A binder at this site had to cover a helical surface on which long, positively charged side chains lay among acidic groups and a few exposed hydrophobic ones, so nonpolar packing had to be reconciled with charges that are costly to bury unpaired. The target was colony stimulating factor 3 (granulocyte) a from Clupeoidei, possibly one domain of it, and the binder was a 77-residue minibinder. All structures were generated by modelling, and all effects on binding were predicted from those interfaces rather than measured.

Target sequence: MSDSELTGVVEEARSLVTKVLDAIPVVHGSCVTTQGLTLDPSGYSMNLEYMVTLLDIPSAPKLKALAADFTLEMCLYRMAEGLQMYSGLLNVVAGHLTSSQKISDLGADIKDLLSKVQRIQKLSHVSSQSAETDMSSLSSRLTGDYEVQLATHVILGHLRSFAQDVFRSLRNLAQTIS

Starting binder: MEVSLSKKLYLELIDFLKEEIKLFKKEAGEVAAKWWREQFEVLEKFAEEVKKSDEDENFTFKANFLETPIEEFLERR

At the start, binder helix 1 paired E20 and E27 with the target's arginines (R168 and R171, and R14 and R171, respectively), while F24 and A28 lay against target F167. Helix 2 placed W35 and W36 near target R160 and Q164, and helix 3 reached target D165 and R168 through T68 and E72. This design was the first lead. Every edit below was made in the binder, and each candidate was built from the current lead and ranked against it.

The first candidate, E20->D, K34->M and E38->Q, ranked about the same and was not kept. The shorter D20 held the salt bridge to target R168 but lost R171. Q38 removed a negative charge beside target D40, and position 34 had no steady contact either way. Elsewhere, binder E72 lost target L66 and R168, while P69 gained packing on R168. Gains and losses may have cancelled.

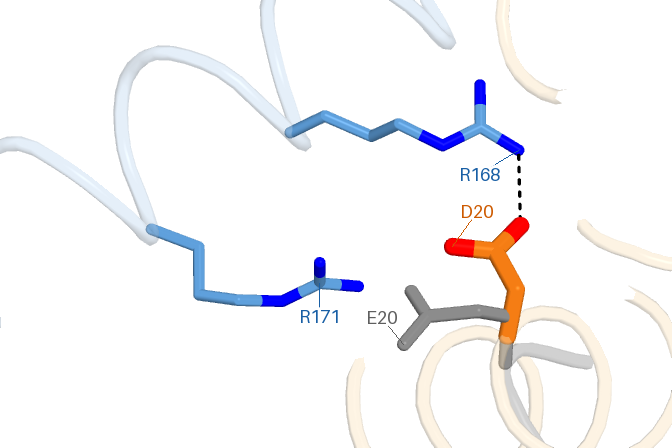
E20->D near target R168 and R171, with the old side chain gray, the new one orange and the target's residues blue. Throughout, dashed lines are the polar contacts of just the one model drawn; the text follows the consensus of the predictions, so the two can differ.

With E20->W, A28->S and E72->A, the design ranked far worse and could not be placed confidently on the target. Both glutamates that had paired with target R168 were gone, and a hydroxyl replaced the plain methyl against target F167. The loss of charge pairing was a plausible cause.

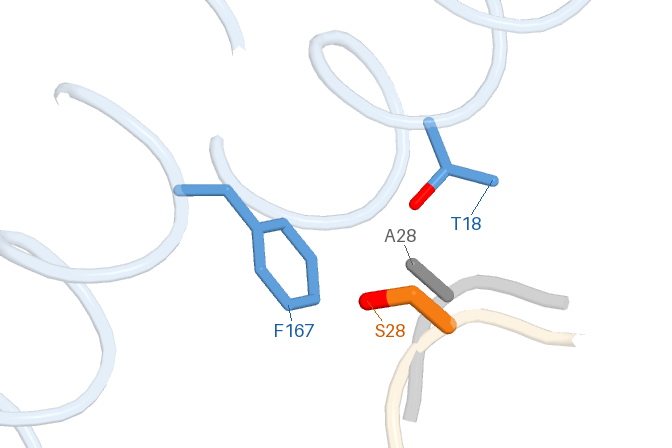
A28->S near target T18 and F167, overlaid on the lead's pose.

E20->R, F24->R and A28->Y also ranked far worse, with no reliable binding mode. Arginines replaced both the partner of target R168 and R171 and the ring that had covered Q164, F167 and R168. Repulsion was likely, and tyrosine may have been too large for the space beside F167.

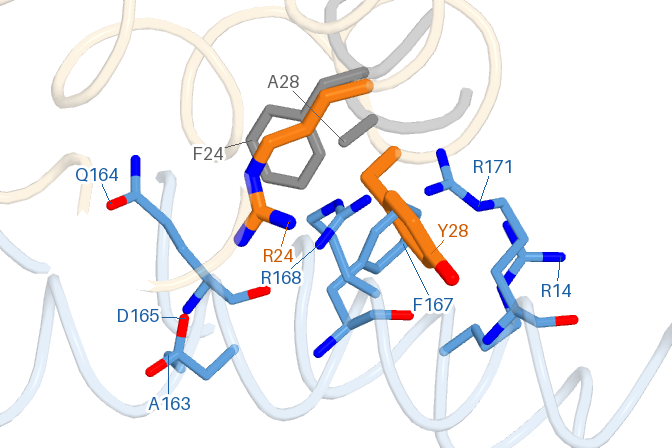
F24->R and A28->Y near target R14, Q164, F167, R168 and R171, overlaid on the lead's pose.

The combination F65->L, E71->N and E72->L ranked far worse and left the pose uncertain. F65 and E71 had only grazed target S161 and K62, whereas E72 had bridged to R168. That bridge had vanished in the first candidate without a net penalty, so the contacts did not fully explain this result.

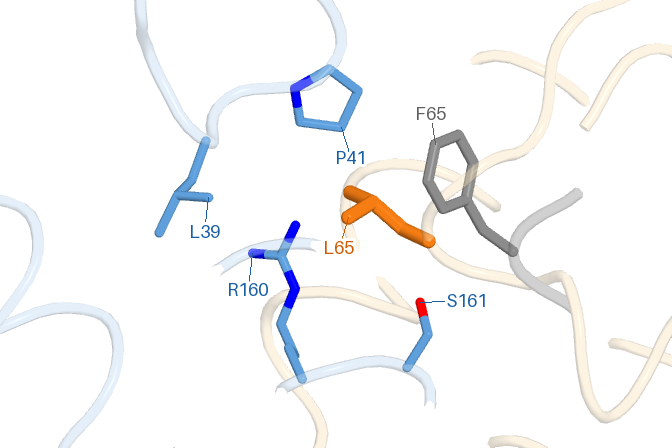
F65->L near target L39, P41, R160 and S161.

A candidate carrying E20->D, F24->H, F65->Y and E71->R ranked far worse, again without a dependable pose. Since D20 had been tolerated earlier, suspicion fell on the other edits. Histidine offered a more polar ring for packing on target F167, and R71 brought a positive charge near target K62.

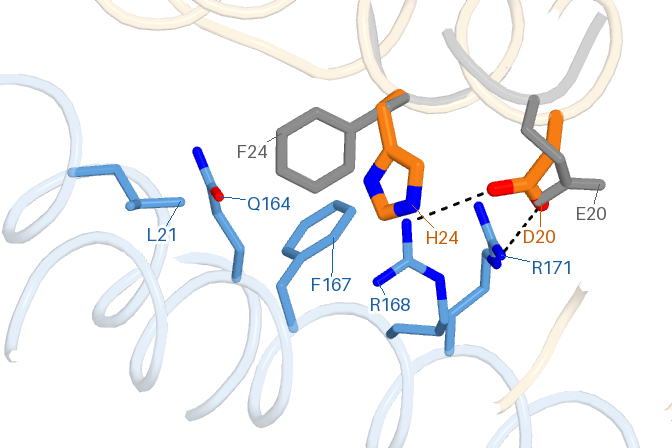
F24->H and E20->D near target L21, Q164, F167, R168 and R171.

F24->I, A28->Y, E38->N and Q39->M produced a far worse ranking and no settled complex. Both residues on target P41, E38 and Q39, had changed. The more suggestive edits flanked target F167, where a flat ring gave way to a branched chain and a methyl to a bulky ring, probably spoiling the fit.

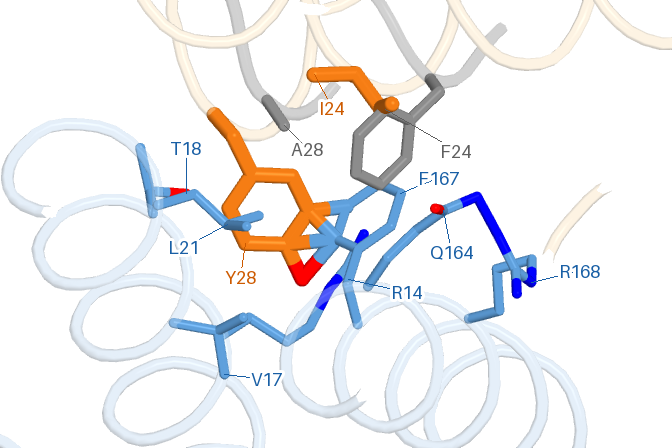
A28->Y and F24->I near target R14, T18, L21, Q164, F167 and R168.

L23->K, W35->N and W36->L ranked far better, and this candidate became the current lead. W35 had spread over target L39, D40, P41 and R160. N35 kept only R160 of these but formed a hydrogen bond to target Q164, a partner previously bonded by W36. L36 still packed on Q164 and no longer reached R168. K23 exchanged packing on target R171 for an unfavorable like-charge approach, and binder E72 lost target L66. Smaller side chains may have let helix 2 seat more comfortably, with an amide suited to the polar surface, although no edit was tested alone.

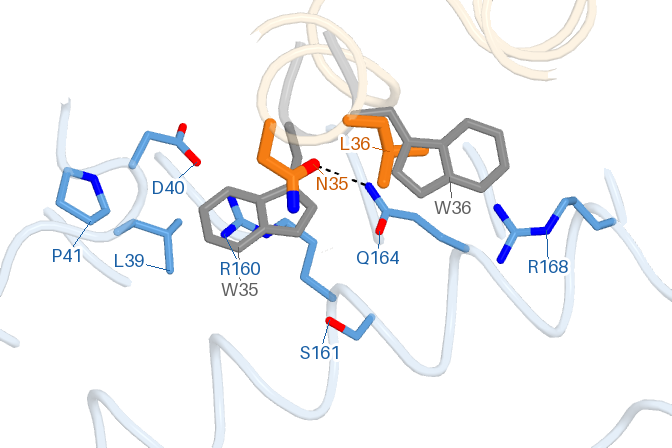
W35->N and W36->L near target L39, D40, P41, R160, Q164 and R168.

On this new background, E20->R, N35->D and T68->F ranked far worse, and the model found no convincing placement. R20 turned a salt bridge with target R171 into a likely repulsion. Unlike N35, aspartate could not donate a side-chain hydrogen bond to target Q164, and phenylalanine lacked the hydroxyl with which T68 had engaged target D165.

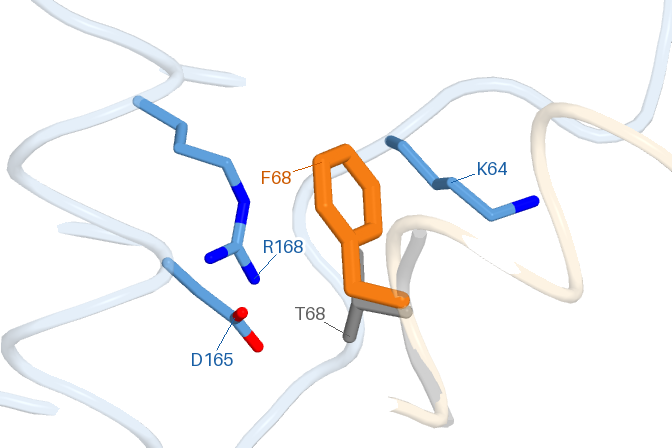
T68->F near target K64, D165 and R168, overlaid on the lead's pose.

The edits F40->L, F46->M, K62->N and P69->I together ranked far worse, with the pose unresolved. Binder F40, F46 and K62 had made no steady target contact, and P69 had only brushed target R168. Interface contacts therefore offered little explanation; replacing the phenylalanines may have disturbed the binder's own fold.

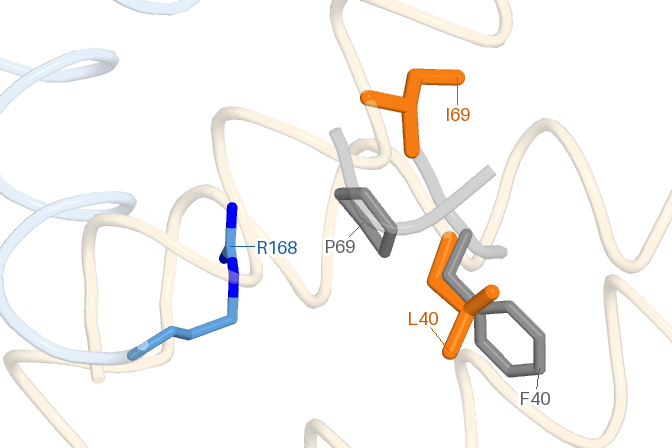
P69->I and F40->L with target R168, overlaid on the lead's pose.

K26->E, V31->I, R37->I and P69->I ranked better and were all carried into the current lead. I69 packed on target R168, which proline had scarcely reached, plausibly by covering the nonpolar stem of the arginine. I31, like valine, only skimmed target L21, D22 and P25. Positions 26 and 37 stayed out of steady contact, though their edits made the binder more negative, which may have suited the basic site. I69 was the clearest contact gain, but it had also appeared in the preceding candidate and could not be credited alone.

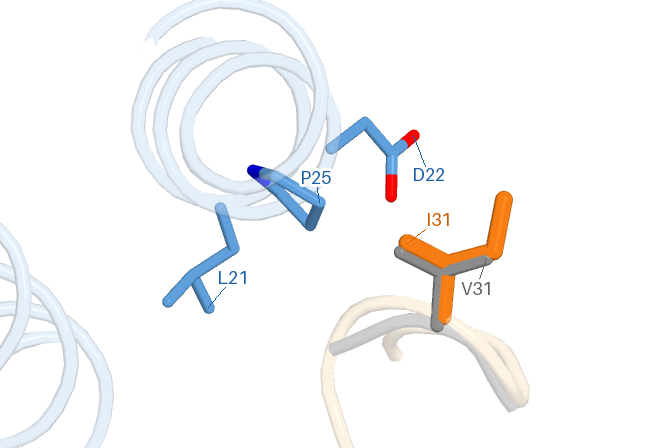
V31->I near target L21, D22 and P25.

Introducing A32->Y, N35->Y, L36->K and K62->V made the design rank far worse and removed any confident fit. A32 had lain against target L21 with its backbone hydrogen-bonded to Q164, a close approach that probably left no room for tyrosine. The edits at 35 and 36 added bulk and charge around the same glutamine, while binder K62 had been in only marginal contact with target Y44.

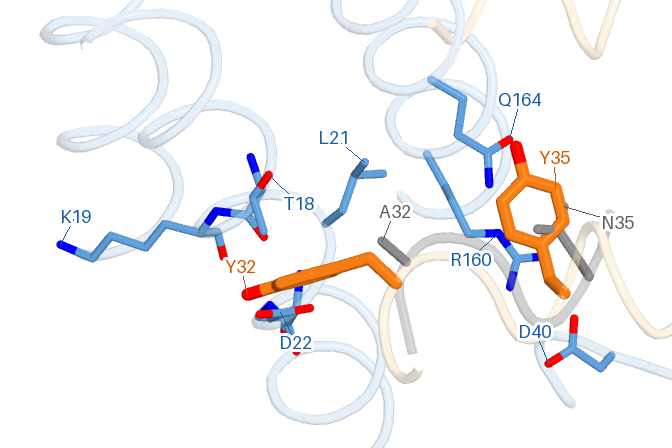
N35->Y and A32->Y near target T18, L21, D22, D40, R160 and Q164, overlaid on the lead's pose.

E20->V, I31->L and E71->K ranked far worse, and no trustworthy complex emerged. Valine could not replace the salt bridges to target R168 and R171, and K71 reversed a charge that in this lead paired with target K62. These losses seemed more consequential than the conservative edit at the lightly engaged position 31.

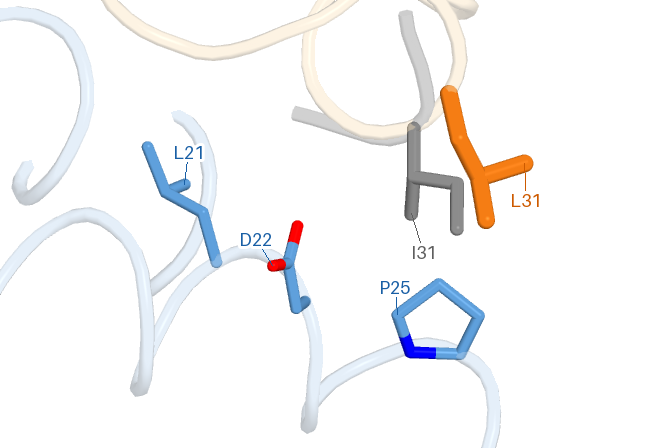
I31->L near target L21, D22 and P25, overlaid on the lead's pose.

For F24->L, N35->Y, T68->R and I69->W, the ranking was far worse. The complex nevertheless showed new contacts. R68 bridged to target D165 and hydrogen-bonded to the backbone of A60 and P61, W69 bonded to D165 while still packing on R168, and Y35 reached L39 and D40. However, L24 lost target L21 and R168, and Y35 lost the hydrogen bond to Q164. Additions at the edge apparently did not compensate for losses at the center.

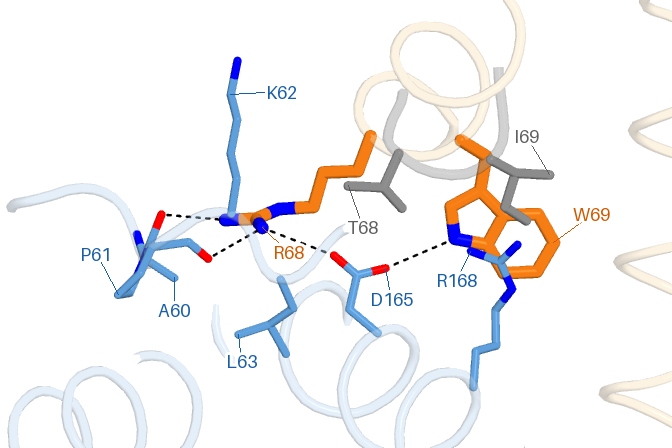
T68->R and I69->W near target A60, P61, K62, D165 and R168.

The set E20->W, E27->A and E38->R ranked far worse and yielded no credible pose. It removed the helix 1 carboxylates that had paired with target R14, R168 and R171, along with most of the side chain that E27 had laid on F167. Any relief from reversing the charge near target D40 appeared insufficient.

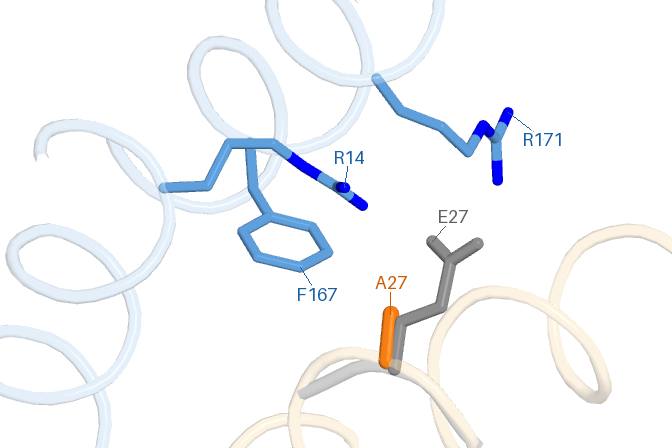
E27->A near target R14, F167 and R171, overlaid on the lead's pose.

E20->Q, N35->Q, L36->D and I69->S likewise ranked far worse, with the binder's position in doubt. Q20 preserved the length of glutamate but not its charge, and Q35 lengthened the amide that had bonded to target Q164. D36 and S69 put short polar groups where hydrophobic chains had covered target Q164 and R168, probably weakening the packing.

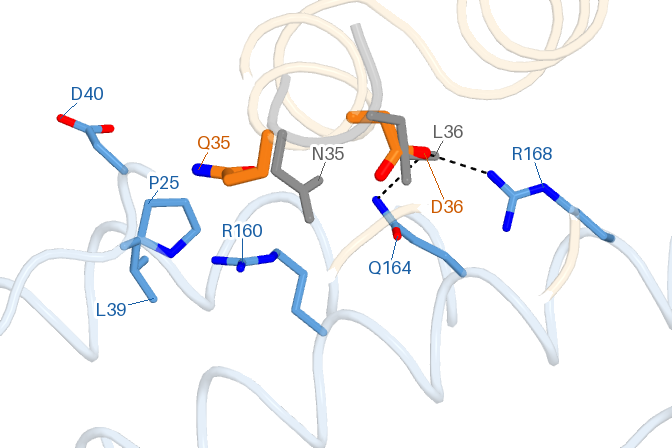
N35->Q and L36->D near target L39, D40, R160, Q164 and R168.

A far worse ranking followed E20->D, A28->W, I31->L and K34->H, for which no pose was well supported. D20 had been tolerated once, and I31 and K34 had made only glancing contacts with the target. The likeliest cause was tryptophan crowding the spot where A28 had sat against target F167.

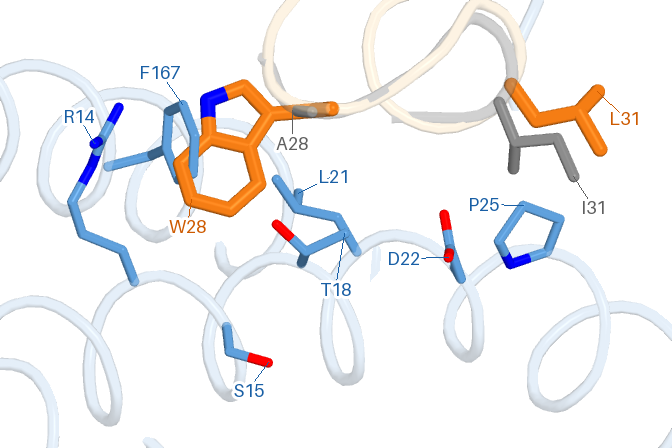
A28->W and I31->L near target R14, T18, L21, D22, P25 and F167, overlaid on the lead's pose.

With A32->Y, E71->W and E72->Q, the candidate ranked far worse and lacked a clear binding mode. Tyrosine again occupied the close approach to target L21. Helix 3 also lost the charges that had paired E71 with target K62 and E72 with target K64 and R168, so crowding and lost salt bridges could not be separated.

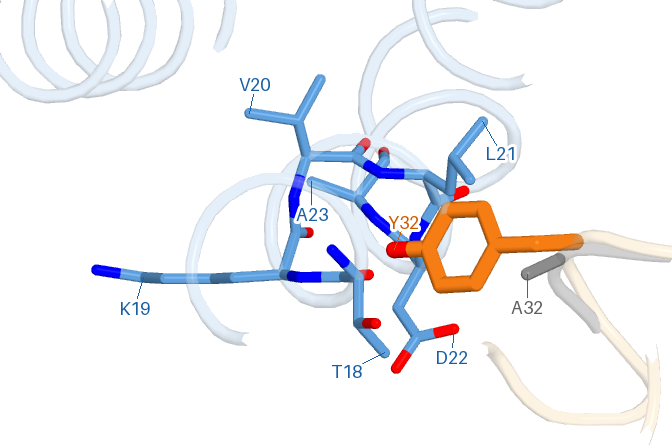
A32->Y near target T18, K19, L21 and D22, overlaid on the lead's pose.

E38->K, F65->K and I69->Y ranked far worse. K38 replaced the like-charge approach to target D40 with packing and a hydrogen bond to its backbone, Y69 still packed on target R168, and binder E67 gained a salt bridge to target K62. K65 lost only faint contacts with target L39 and R160. These changes did not account for the drop, although F65 may have supported its own loop.

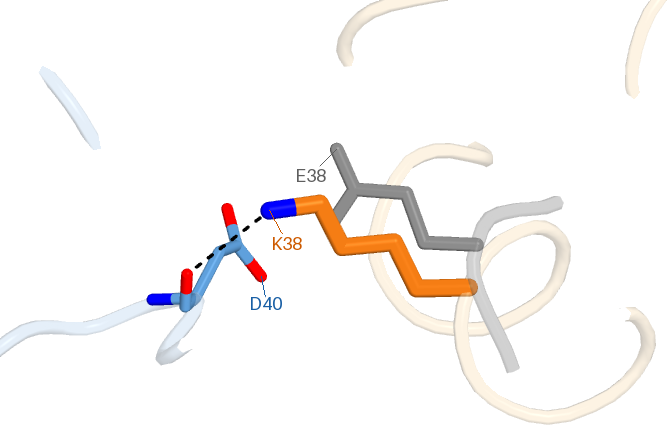
E38->K near target D40.

The best design overall was thus the lead that combined L23->K, W35->N and W36->L with K26->E, V31->I, R37->I and P69->I. It ranked far better than the start, and its predicted interface was confident.

Final binder: MEVSLSKKLYLELIDFLKEEIKKFKEEAGEIAAKNLIEQFEVLEKFAEEVKKSDEDENFTFKANFLETIIEEFLERR

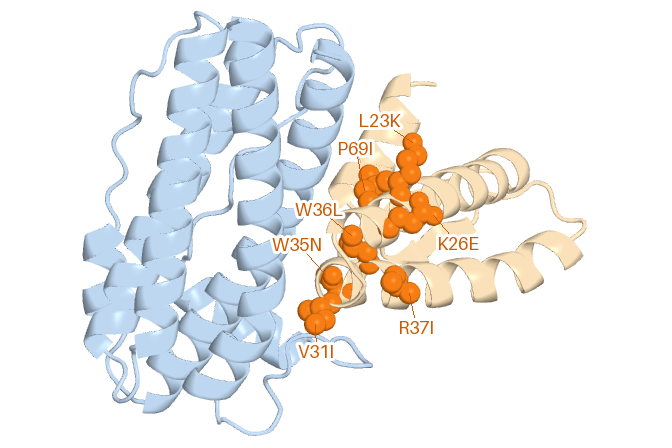
The final complex, with the target pale blue, the binder pale orange and side chains that differ from the start shown as orange spheres.

Because edits always came in groups, the preferences at single positions remained inferences. The predictions favored acidic side chains facing the target's basic residues: binder E20 for R168 and R171, E27 for R14, E71 for K62, and E72 for K64 and R168. At the center they favored the ring of F24 across target L21, Q164, F167 and R168, with small alanines at 28 and 32 allowing a close approach to F167 and L21. Target Q164 was best served by the backbone of A32, a short amide at 35 and a leucine at 36. On helix 3, the preferred design offered the hydroxyl of T68 to target D165 and the aliphatic I69 to R168.

The predictions disfavored candidates that neutralized or reversed those acids, replaced F24, placed large aromatics at 28, 32 or 35, or removed binder F40, F46 or F65 despite their minimal target contact. Overall, they favored a compact, charge-matched fit around target Q164, F167 and R168 over extra contacts at the rim.